An arginine near the N terminus of the target, a bacterial HigB family toxin from a type II toxin-antitoxin system, lay where the heavy and light chains of an antibody Fv met a largely helical surface. Every effect on binding described here, like every structure, was computed rather than measured.

Target sequence: MHVISRRKLNEFAERYPETKSALKEWYQKMKTGQFQSIAALRTIFPSADKVGKMTVFNIGGNKIRLIAAIHYNRQKIYIREVLTHAEYDKNKWKE

Starting Fv: VH: EVQLVQSGAEVKKPGSSVKVSCKASGGRFRSSIYSWVRQAPGQGLEWMGVIDVLLDDTNYAQKFQGRVTITADESTSTAYMELSSLRSEDTAVYYCARLKVSNYALAYWGQGTLVTVSS VL: NFMLTQPHSVSESPGKTVTISCTRSSGSITADPLQWYQQRPGSAPTTVIYENTKRPSGVPDRFSGSIDSSSNSASLTISGLKTEDEADYYCQSFDIDLFIMVFGGGTKLTVL

Predicted complex (target, then binder):
């Protein structure tokens, strides 16, 4: 799928360098994968969960929450936020 | 603060390869995105390719696809550009540059490396 | 992907104002951040405008950048032109989605 955009991944990794390999793994799997549904997505990312119009990923052993809008028909994924677990639990990203 | 130091000038024969290094030093590395840009004598800037070292992702300009390889070594903070099957029209100054993540501007430029291709 | 087109050369007298255009061939000029670089002979380029309109520290305020969505173009404007402004100027944009960099062809500014 076409990942849009890498910027939030790079910015988060600069703040939390220990998360680099987990973000790289997520990016590479999303870039190379051709997922047609959330069911297909969950075969590779079991933690992927639909929350409203968004999909939320649990990455790096629960260290990272990645929030994205996924357009399966166009094979595009839009990264909305990359948050720590604590930032995600505050629910500000829903606003 | 951030400095990019490139390897020295090279004289090459047609059909050979060149590998230019670009070592980053000073300051904190906030981005691992490098681009290579060349400039032939009297010509404009020509983009060759980009590497995102964090994501292990590269992309090359169509003109150089199949002849250019861009790599990086995070342990030495060094990026590399290798151009194969050299021709006389590859005579140029080769620049490395490091991009800001926020705007993808070429914020830091190396000093340039002159590569001369002659028989 | 898209192209950025610049005039080959522009010239103007000291003290006057010059504008260098940069036209995007496809997609919106506003879709991706646009930069302007100055290059003097024998030197690496330096940034004079980033993110369409912003000046780095140390760049005089007589350098300004603008966007015109109706012509799908960016402009670099240099007011109070000085002989030291004689250089080549390049616009650059980065297609973040395709991971592709695009340069304009460059504009030679002559100060007569």
């Amino acid at each position: 799928m076409h990942v849009i955009s890498r910027r939030k991944l790079n910015e988060f990794a600069e703040r939390y360098p220990e998360t680099k390999s987990a973000l790289k793994e997520w990016y590479q799997k999303m870039k190379t994968g051709q997922f047609q549904s959330i069911a297909a997505l969950r075969t590779i990312f079991p933690s992927a969960d639909k929350v409203g119009k968004m999909t939320v990923f649990n990455i790096g052993g629960n260290k990272i929450r990645l929030i994205a809008a996924i357009h399966y028909n166009r094979q595009k994924i839009y990264i909305r936020e990359v948050l720590t677990h604590a930032e995600y639990d505050k629910n500000k990203w829903k606003e | 603060e951030v400095q990019l130091v490139q390897s020295g000038a090279e004289v090459k024969k047609p059909g050979s390869s060149v590998k230019v290094s670009c070592k980053a030093s000073g300051g904190r590395f906030r981005s691992s995105i490098y681009s290579w840009v060349r400039q032939a004598p009297g010509q404009g800037l020509e983009w060759m390719g980009v590497i995102d070292v964090l994501l292990d992702d590269t992309n090359y300009a169509q003109k150089f696809q199949g002849r250019v390889t861009i790599t990086a070594d995070e342990s030495t903070s060094t990026a590399y550009m290798e151009l194969s099957s050299l021709r006389s029209e590859d005579t140029a100054v080769y620049y490395c540059a490091r991009l800001k993540v926020s705007n993808y501007a070429l914020a830091y430029w190396g000093q340039g490396t002159l590569v001369t291709v002659s028989s | 992907n898209f192209m950025l087109t610049q005039p080959h050369s522009v010239s103007e007298s000291p003290g006057k104002t010059v504008t260098i255009s940069c036209t995007r061939s496809s997609g919106s000029i506003t879709a991706d951040p646009l930069q302007w670089y100055q290059q003097r002979p024998g030197s690496a380029p330096t940034t004079v405008i980033y993110e369409n309109t912003k000046r780095p520290s140390g760049v005089p305020d007589r350098f300004s950048g603008s966007i015109d969505s109706s012509s799908n173009s960016a402009s670099l404007t240099i007011s109070g032109l000085k002989t030291e402004d004689e250089a080549d100027y390049y616009c650059q944009s980065f297609d973040i989605d395709l991971f592709i960099m695009v340069f304009g062809g460059g504009t030679k500014l002559t100060v007569l």

Binder residues are marked HC (heavy chain) or LC (light chain), and unmarked residues belong to the target. Numbering is sequential along each chain and follows no antibody scheme. Each mutant was made from, and compared with, the best design up to that point, called the parent sequence.

## Mutant 1: HC R28→K, HC R30→S and LC M101→I

HC R28→K and HC R30→S in CDR-H1 were combined with LC M101→I in CDR-L3. None of the original residues had touched the target consistently. The mutant was predicted to bind better and became the parent sequence. HC S30 formed a hydrogen bond to K20, and HC V101 gained packing against E14, while the other new side chains made no lasting contact. A small hydroxyl group may have suited the neighbourhood of K20 better than a positive arginine, but the changes were not separated here.

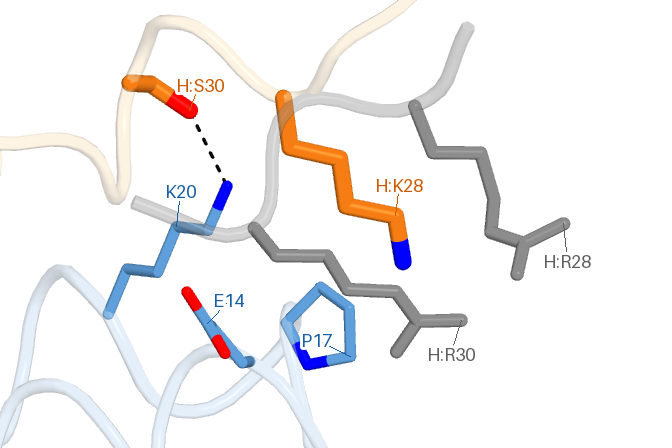
HC R28→K and HC R30→S are shown near E14, P17 and K20, with the old binder laid onto the new pose, old side chains in gray, new ones in orange and target residues in blue. Only one of the repeated predictions is pictured each time, with dashes for its possible hydrogen bonds; the discussion ignores those that don't recur across predictions.

## Mutant 2: HC L54→D

HC L54→D replaced a CDR-H2 leucine that had rested against the helical residues N10, A13 and K20. The change was expected to reduce affinity sharply and was discarded. No reliable complex could be modelled. Although K20 offered an opposite charge, the site probably needed a nonpolar group to cover A13 and the lysine's hydrocarbon stem, where an aspartate would be costly to bury.

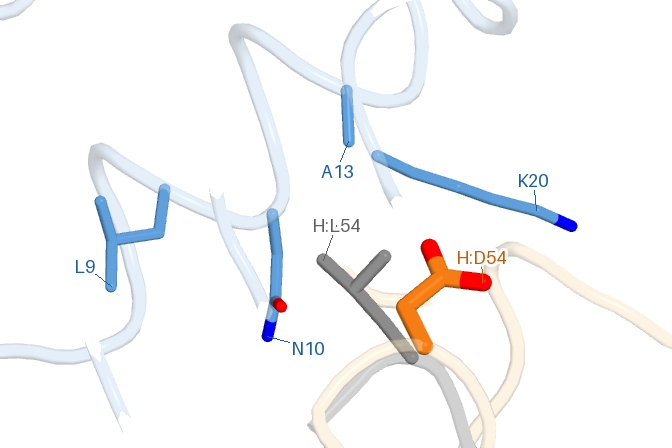
HC L54→D is shown with L9, N10, A13 and K20.

## Mutant 3: HC D57→W

HC D57→W altered a CDR-H2 aspartate that had formed salt bridges with R6 and K31, and had both hydrogen-bonded to and packed against Y27. This mutant was predicted to bind far worse, and the parent sequence stood. Its placement on the target was uncertain. Tryptophan cannot form salt bridges, and its bulk may also have crowded the space between the basic side chains.

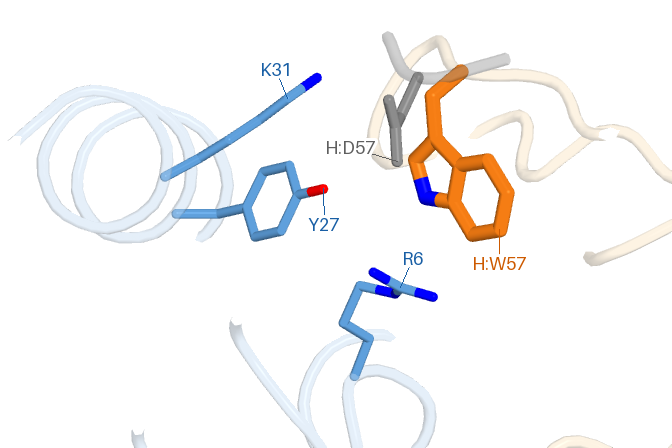
HC D57→W is shown with R6, Y27 and K31.

## Mutant 4: HC V101→I

In CDR-H3, HC V101→I enlarged a valine that had lain against N10, E11 and E14. Predicted binding was essentially unchanged, so valine was retained. Isoleucine still met N10 and E14 but no longer E11, and HC D56 gained packing against K24. This helix face apparently had room for an extra carbon without rewarding it.

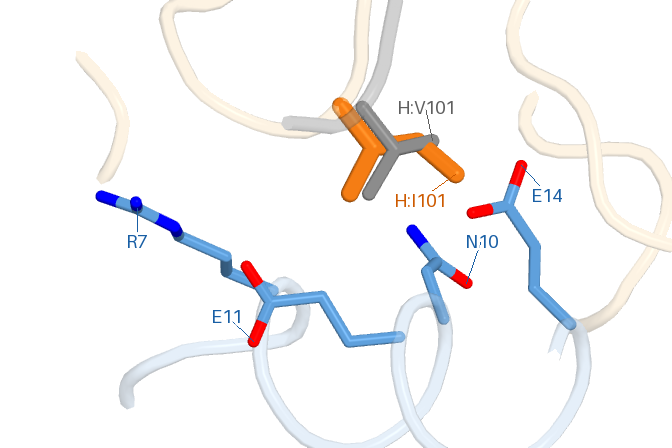
HC V101→I is shown beside R7, N10, E11 and E14.

## Mutant 5: HC S30→R, HC L55→Q and LC I96→L

This mutant carried HC S30→R, HC L55→Q and LC I96→L. HC S30 had hydrogen-bonded to K20, and LC I96 in CDR-L3 had touched S5. HC L55 in CDR-H2 had packed against R6, L9 and Y27, with a backbone hydrogen bond to Q28. Together the changes were predicted to weaken binding greatly, and none was kept. No dependable bound structure emerged. Placing a polar amide against L9 and Y27 was a plausible cause, though HC L55→Q was not tested alone.

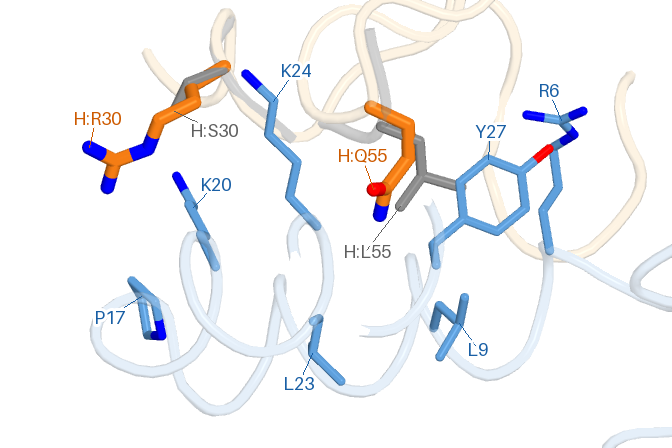
HC L55→Q and HC S30→R are laid onto the earlier design's pose, near R6, L9, K20 and Y27.

## Mutant 6: HC S30→R, HC L55→Q and HC Y104→F

HC S30→R and HC L55→Q, facing K20 and the L9 and Y27 patch respectively, were next combined with HC Y104→F, at a CDR-H3 tyrosine that had leaned on R7. A large reduction in affinity was expected, and the mutant was set aside. Its contacts could not be assigned with confidence. The similar result in mutant 5 pointed to the shared pair of changes, without distinguishing between them or clearing HC Y104→F.

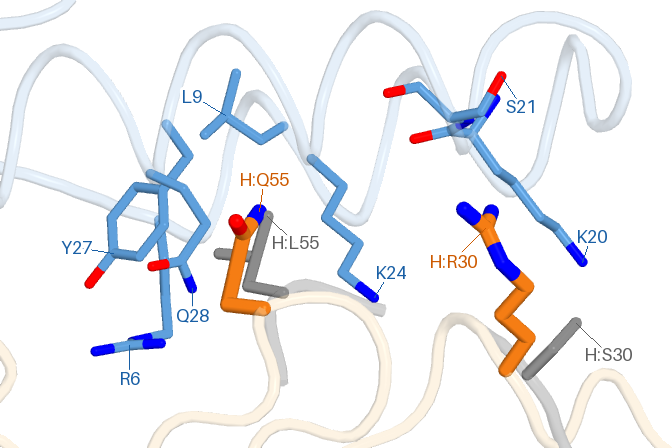
HC L55→Q and HC S30→R are superimposed on the earlier design's pose, with L9, K20, Y27 and Q28 among the residues drawn.

## Mutant 7: HC D57→K

HC D57→K reversed the charge of the residue that had engaged R6, Y27 and K31. The mutant was predicted to bind worse and was not carried forward. The Fv adopted a different pose, in which the lysine only grazed Y78. Repulsion from R6 and K31 may have displaced it; taken with the tryptophan result, this suggested a need for negative charge here.

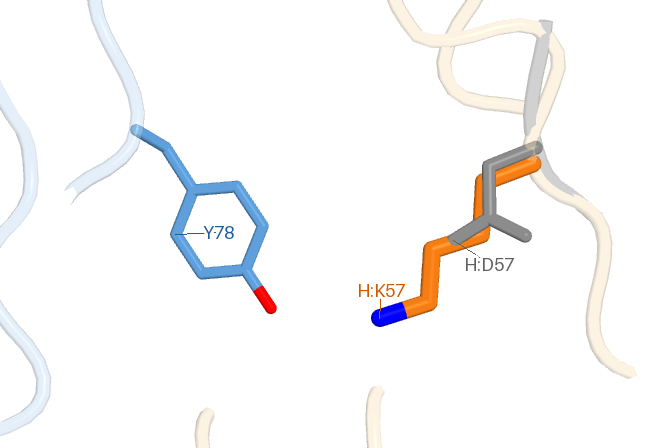
HC D57→K is shown near Y78, with the old binder laid onto the new pose.

## Mutant 8: HC D52→E

HC D52→E lengthened a CDR-H2 side chain that had made a salt bridge with R6 and a hydrogen bond to N10. This change was predicted to weaken binding severely, leaving the parent sequence in place. The mutant had no well-defined position on the target. Because the charge was preserved, geometry was the likely problem: an extra methylene could have pushed the carboxylate past the point where it reached both partners.

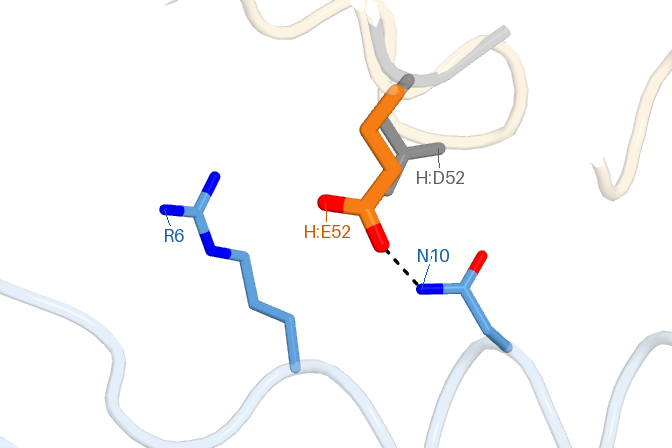
HC D52→E is shown with R6 and N10.

## Mutant 9: LC F99→I

LC F99→I removed a CDR-L3 aromatic ring that had lain against R6. The mutant was predicted to bind about as well as the parent sequence, which was retained. Isoleucine also packed against R6. Backbone hydrogen bonds appeared from HC S31 to N10 and from LC D97 to R6, and HC L54 reached L9. However, HC D52 lost its salt bridge with R6, and LC D97 its backbone hydrogen bond to H2. The ring seemed dispensable, with gains and losses roughly cancelling.

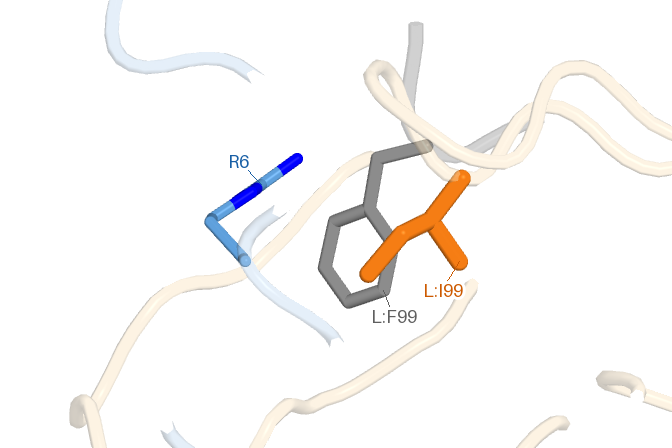
LC F99→I is shown beside R6.

## Mutant 10: LC I101→M

LC I101→M restored the starting residue at a position where isoleucine had made no persistent target contact. The change was expected to enhance affinity and entered the parent sequence. Methionine likewise made no stable contact, but CDR-H1 gained packing, with HC K28 against E14, HC S30 against K20 and HC S31 against A13, while HC V101 lost E14. Direct contacts did not explain the result, although an indirect effect on loop position was possible. The design now differed from the start only by HC R28→K and HC R30→S, which implicated that pair in the gain of mutant 1.

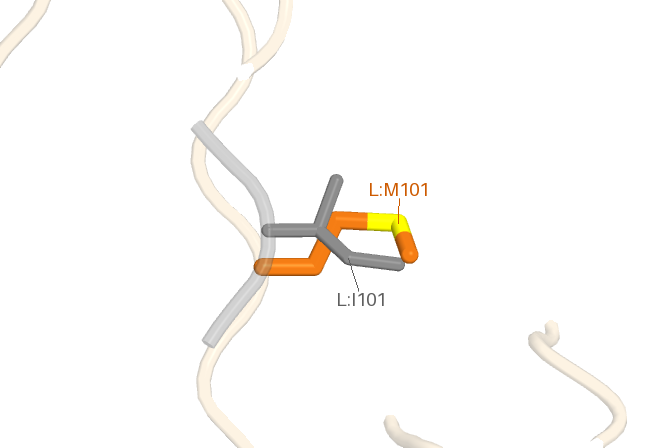
LC I101→M is shown with no target residue close enough to be drawn.

## Mutant 11: LC F99→L

LC F99→L placed leucine where phenylalanine had packed against R6. It was predicted to strengthen binding, and this mutant became the parent sequence. Leucine preserved the R6 contact, while nearby LC D97 gained packing and a hydrogen bond with S5, and a backbone hydrogen bond to R6. Since isoleucine had brought no benefit, albeit in a slightly different background, shape probably mattered beyond size. Leucine branches farther from the backbone and may have let CDR-L3 settle more closely.

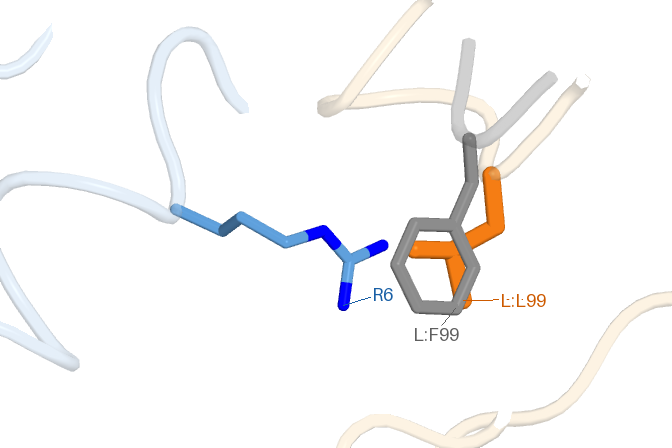
LC F99→L is shown beside R6.

## Mutant 12: HC Y104→E

HC Y104→E substituted an acid for the tyrosine resting on R7. No appreciable difference in affinity was expected, and tyrosine stayed. Glutamate maintained the packing and added a salt bridge with R7. The cost of stripping water from the charges, or the loss of the ring's surface, may have offset that attraction.

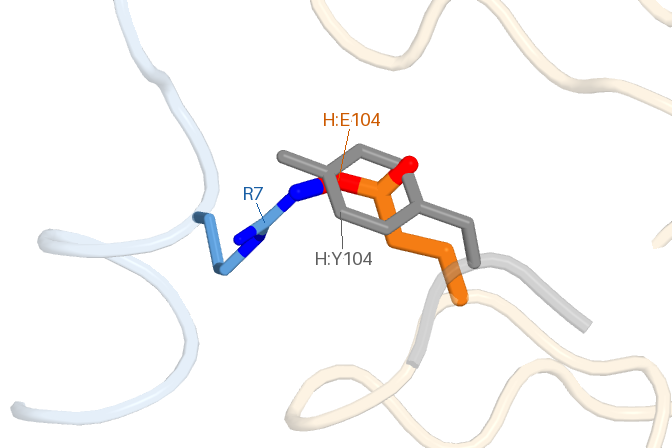
HC Y104→E is shown beside R7.

## Mutant 13: LC I96→F

LC I96→F enlarged a residue that by now packed against R6 and hydrogen-bonded to it through the backbone. The mutant was predicted to bind worse and was dropped. Phenylalanine kept these interactions and also reached R7, but HC D57 lost its packing against Y27, as did HC V101 against R7. The ring may have won its extra contact by disturbing the fit of the heavy chain.

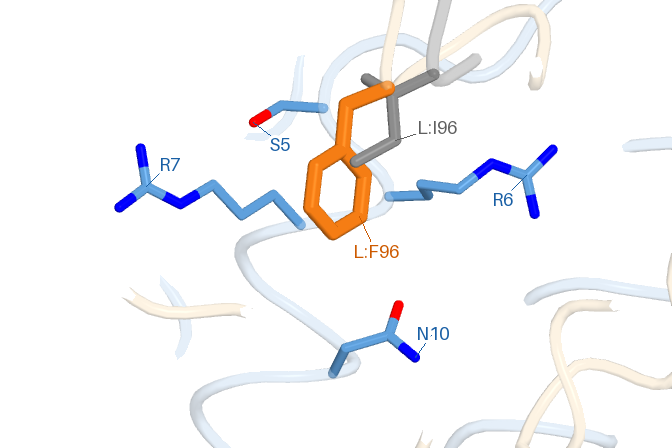
LC I96→F is shown with S5, R6, R7 and N10.

## Mutant 14: HC S31→R, HC D57→K and LC I96→L

HC S31→R was introduced with HC D57→K and LC I96→L. HC S31 in CDR-H1 had sat against A13 and E14, with a backbone hydrogen bond to N10. HC D57 had engaged R6, Y27 and K31, and LC I96 had contacted R6. The combination was expected to reduce affinity greatly and was not retained. No trustworthy pose was obtained. The charge reversal, already unfavorable alone, probably contributed; the roles of the other changes remained unresolved.

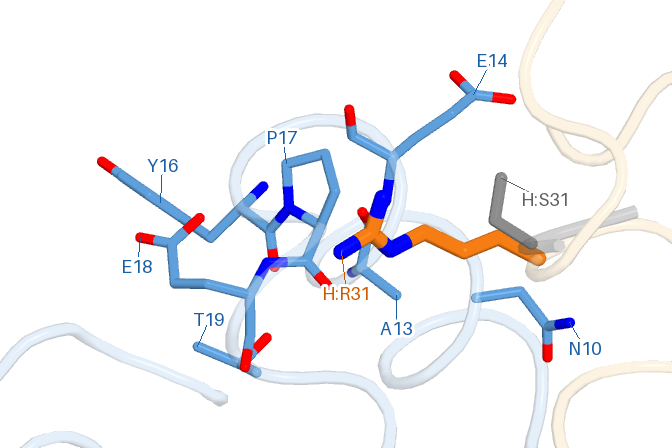
HC S31→R is laid onto the earlier design's pose, near N10, A13, E14 and P17.

## Mutant 15: HC L55→Q, HC D57→K and HC Y104→F

HC L55→Q, HC D57→K and HC Y104→F replaced, respectively, the leucine against L9 and Y27, the aspartate bridging R6 and K31, and the tyrosine on R7. This mutant was predicted to bind much worse, so the parent sequence was kept. Its bound arrangement could not be established. Losing both nonpolar packing and charge pairing around Y27 could have unseated CDR-H2, although no single change could be held responsible.

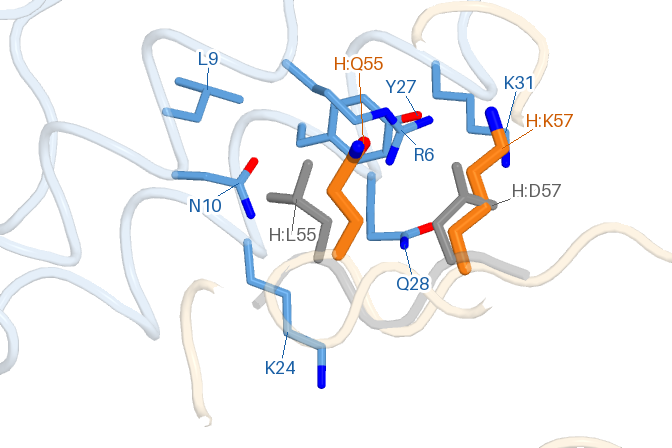
HC L55→Q and HC D57→K are laid onto the earlier design's pose, near R6, L9, Y27 and K31.

## Mutant 16: HC S31→T, HC D57→M and LC D97→Y

HC S31→T and HC D57→M were combined with LC D97→Y. The serine had contacted N10, A13 and E14, and HC D57 had held R6, Y27 and K31. LC D97 had lain against I4 and S5, hydrogen-bonding to S5 and to R6, including its backbone. The changes were predicted to weaken binding drastically and were all discarded. No convincing complex resulted. Methionine, like tryptophan and lysine, lacked the negative charge of HC D57, which offered a likely partial explanation; the other changes were not tested separately.

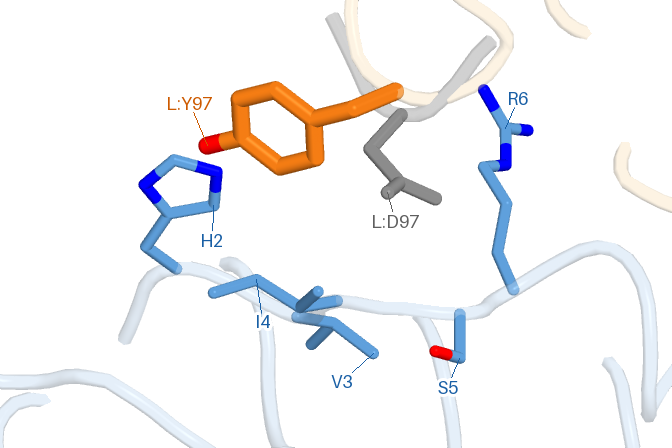
LC D97→Y is shown with H2, V3, I4, S5 and R6.

## The resulting design and the preferences of the site

Mutant 11 was the best design overall and was predicted to bind far better than the starting Fv. It carried HC R28→K, HC R30→S and LC F99→L.

Final Fv: VH: EVQLVQSGAEVKKPGSSVKVSCKASGGKFSSSIYSWVRQAPGQGLEWMGVIDVLLDDTNYAQKFQGRVTITADESTSTAYMELSSLRSEDTAVYYCARLKVSNYALAYWGQGTLVTVSS VL: NFMLTQPHSVSESPGKTVTISCTRSSGSITADPLQWYQQRPGSAPTTVIYENTKRPSGVPDRFSGSIDSSSNSASLTISGLKTEDEADYYCQSFDIDLLIMVFGGGTKLTVL

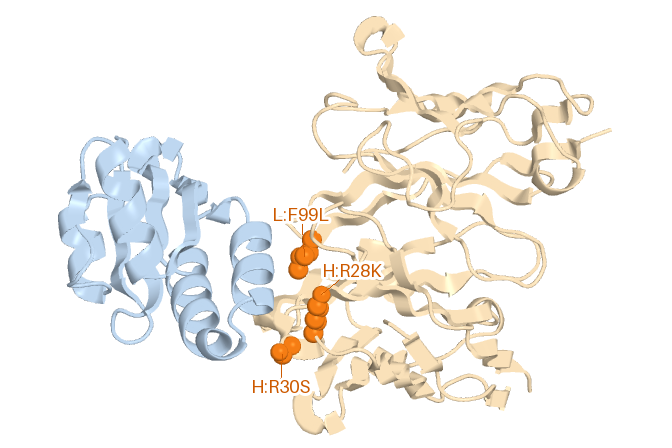
The whole final complex is shown with the target in pale blue, the binder in pale orange and the side chains that differ from the start as orange spheres.

The predictions favored a CDR-H2 that met the target's basic residues with acids and its nonpolar patches with leucines. HC D52 paired with R6 and N10, HC D57 with R6, Y27 and K31, and HC D56, which was never varied, with K24. HC L54 and HC L55 together covered L9, A13 and Y27, although the evidence for HC L55 came only from combined changes.

Around this core, the favored CDR-H1 had HC K28 and HC S30 as a pair, near E14 and K20, and framework residue HC E74 also formed a salt bridge with K20. In CDR-L3, the predictions favored aliphatic LC I96 and LC L99 against R6, with LC D97 hydrogen-bonding to S5 and R6, and LC M101 outside the direct contacts. CDR-H3 was more tolerant, accepting HC V101→I or HC Y104→E without predicted gain.

The changes to avoid, by the same predictions, were an acid in place of HC L54, a longer acid in place of HC D52, an aromatic ring in place of LC I96, and loss or reversal of the charge at HC D57.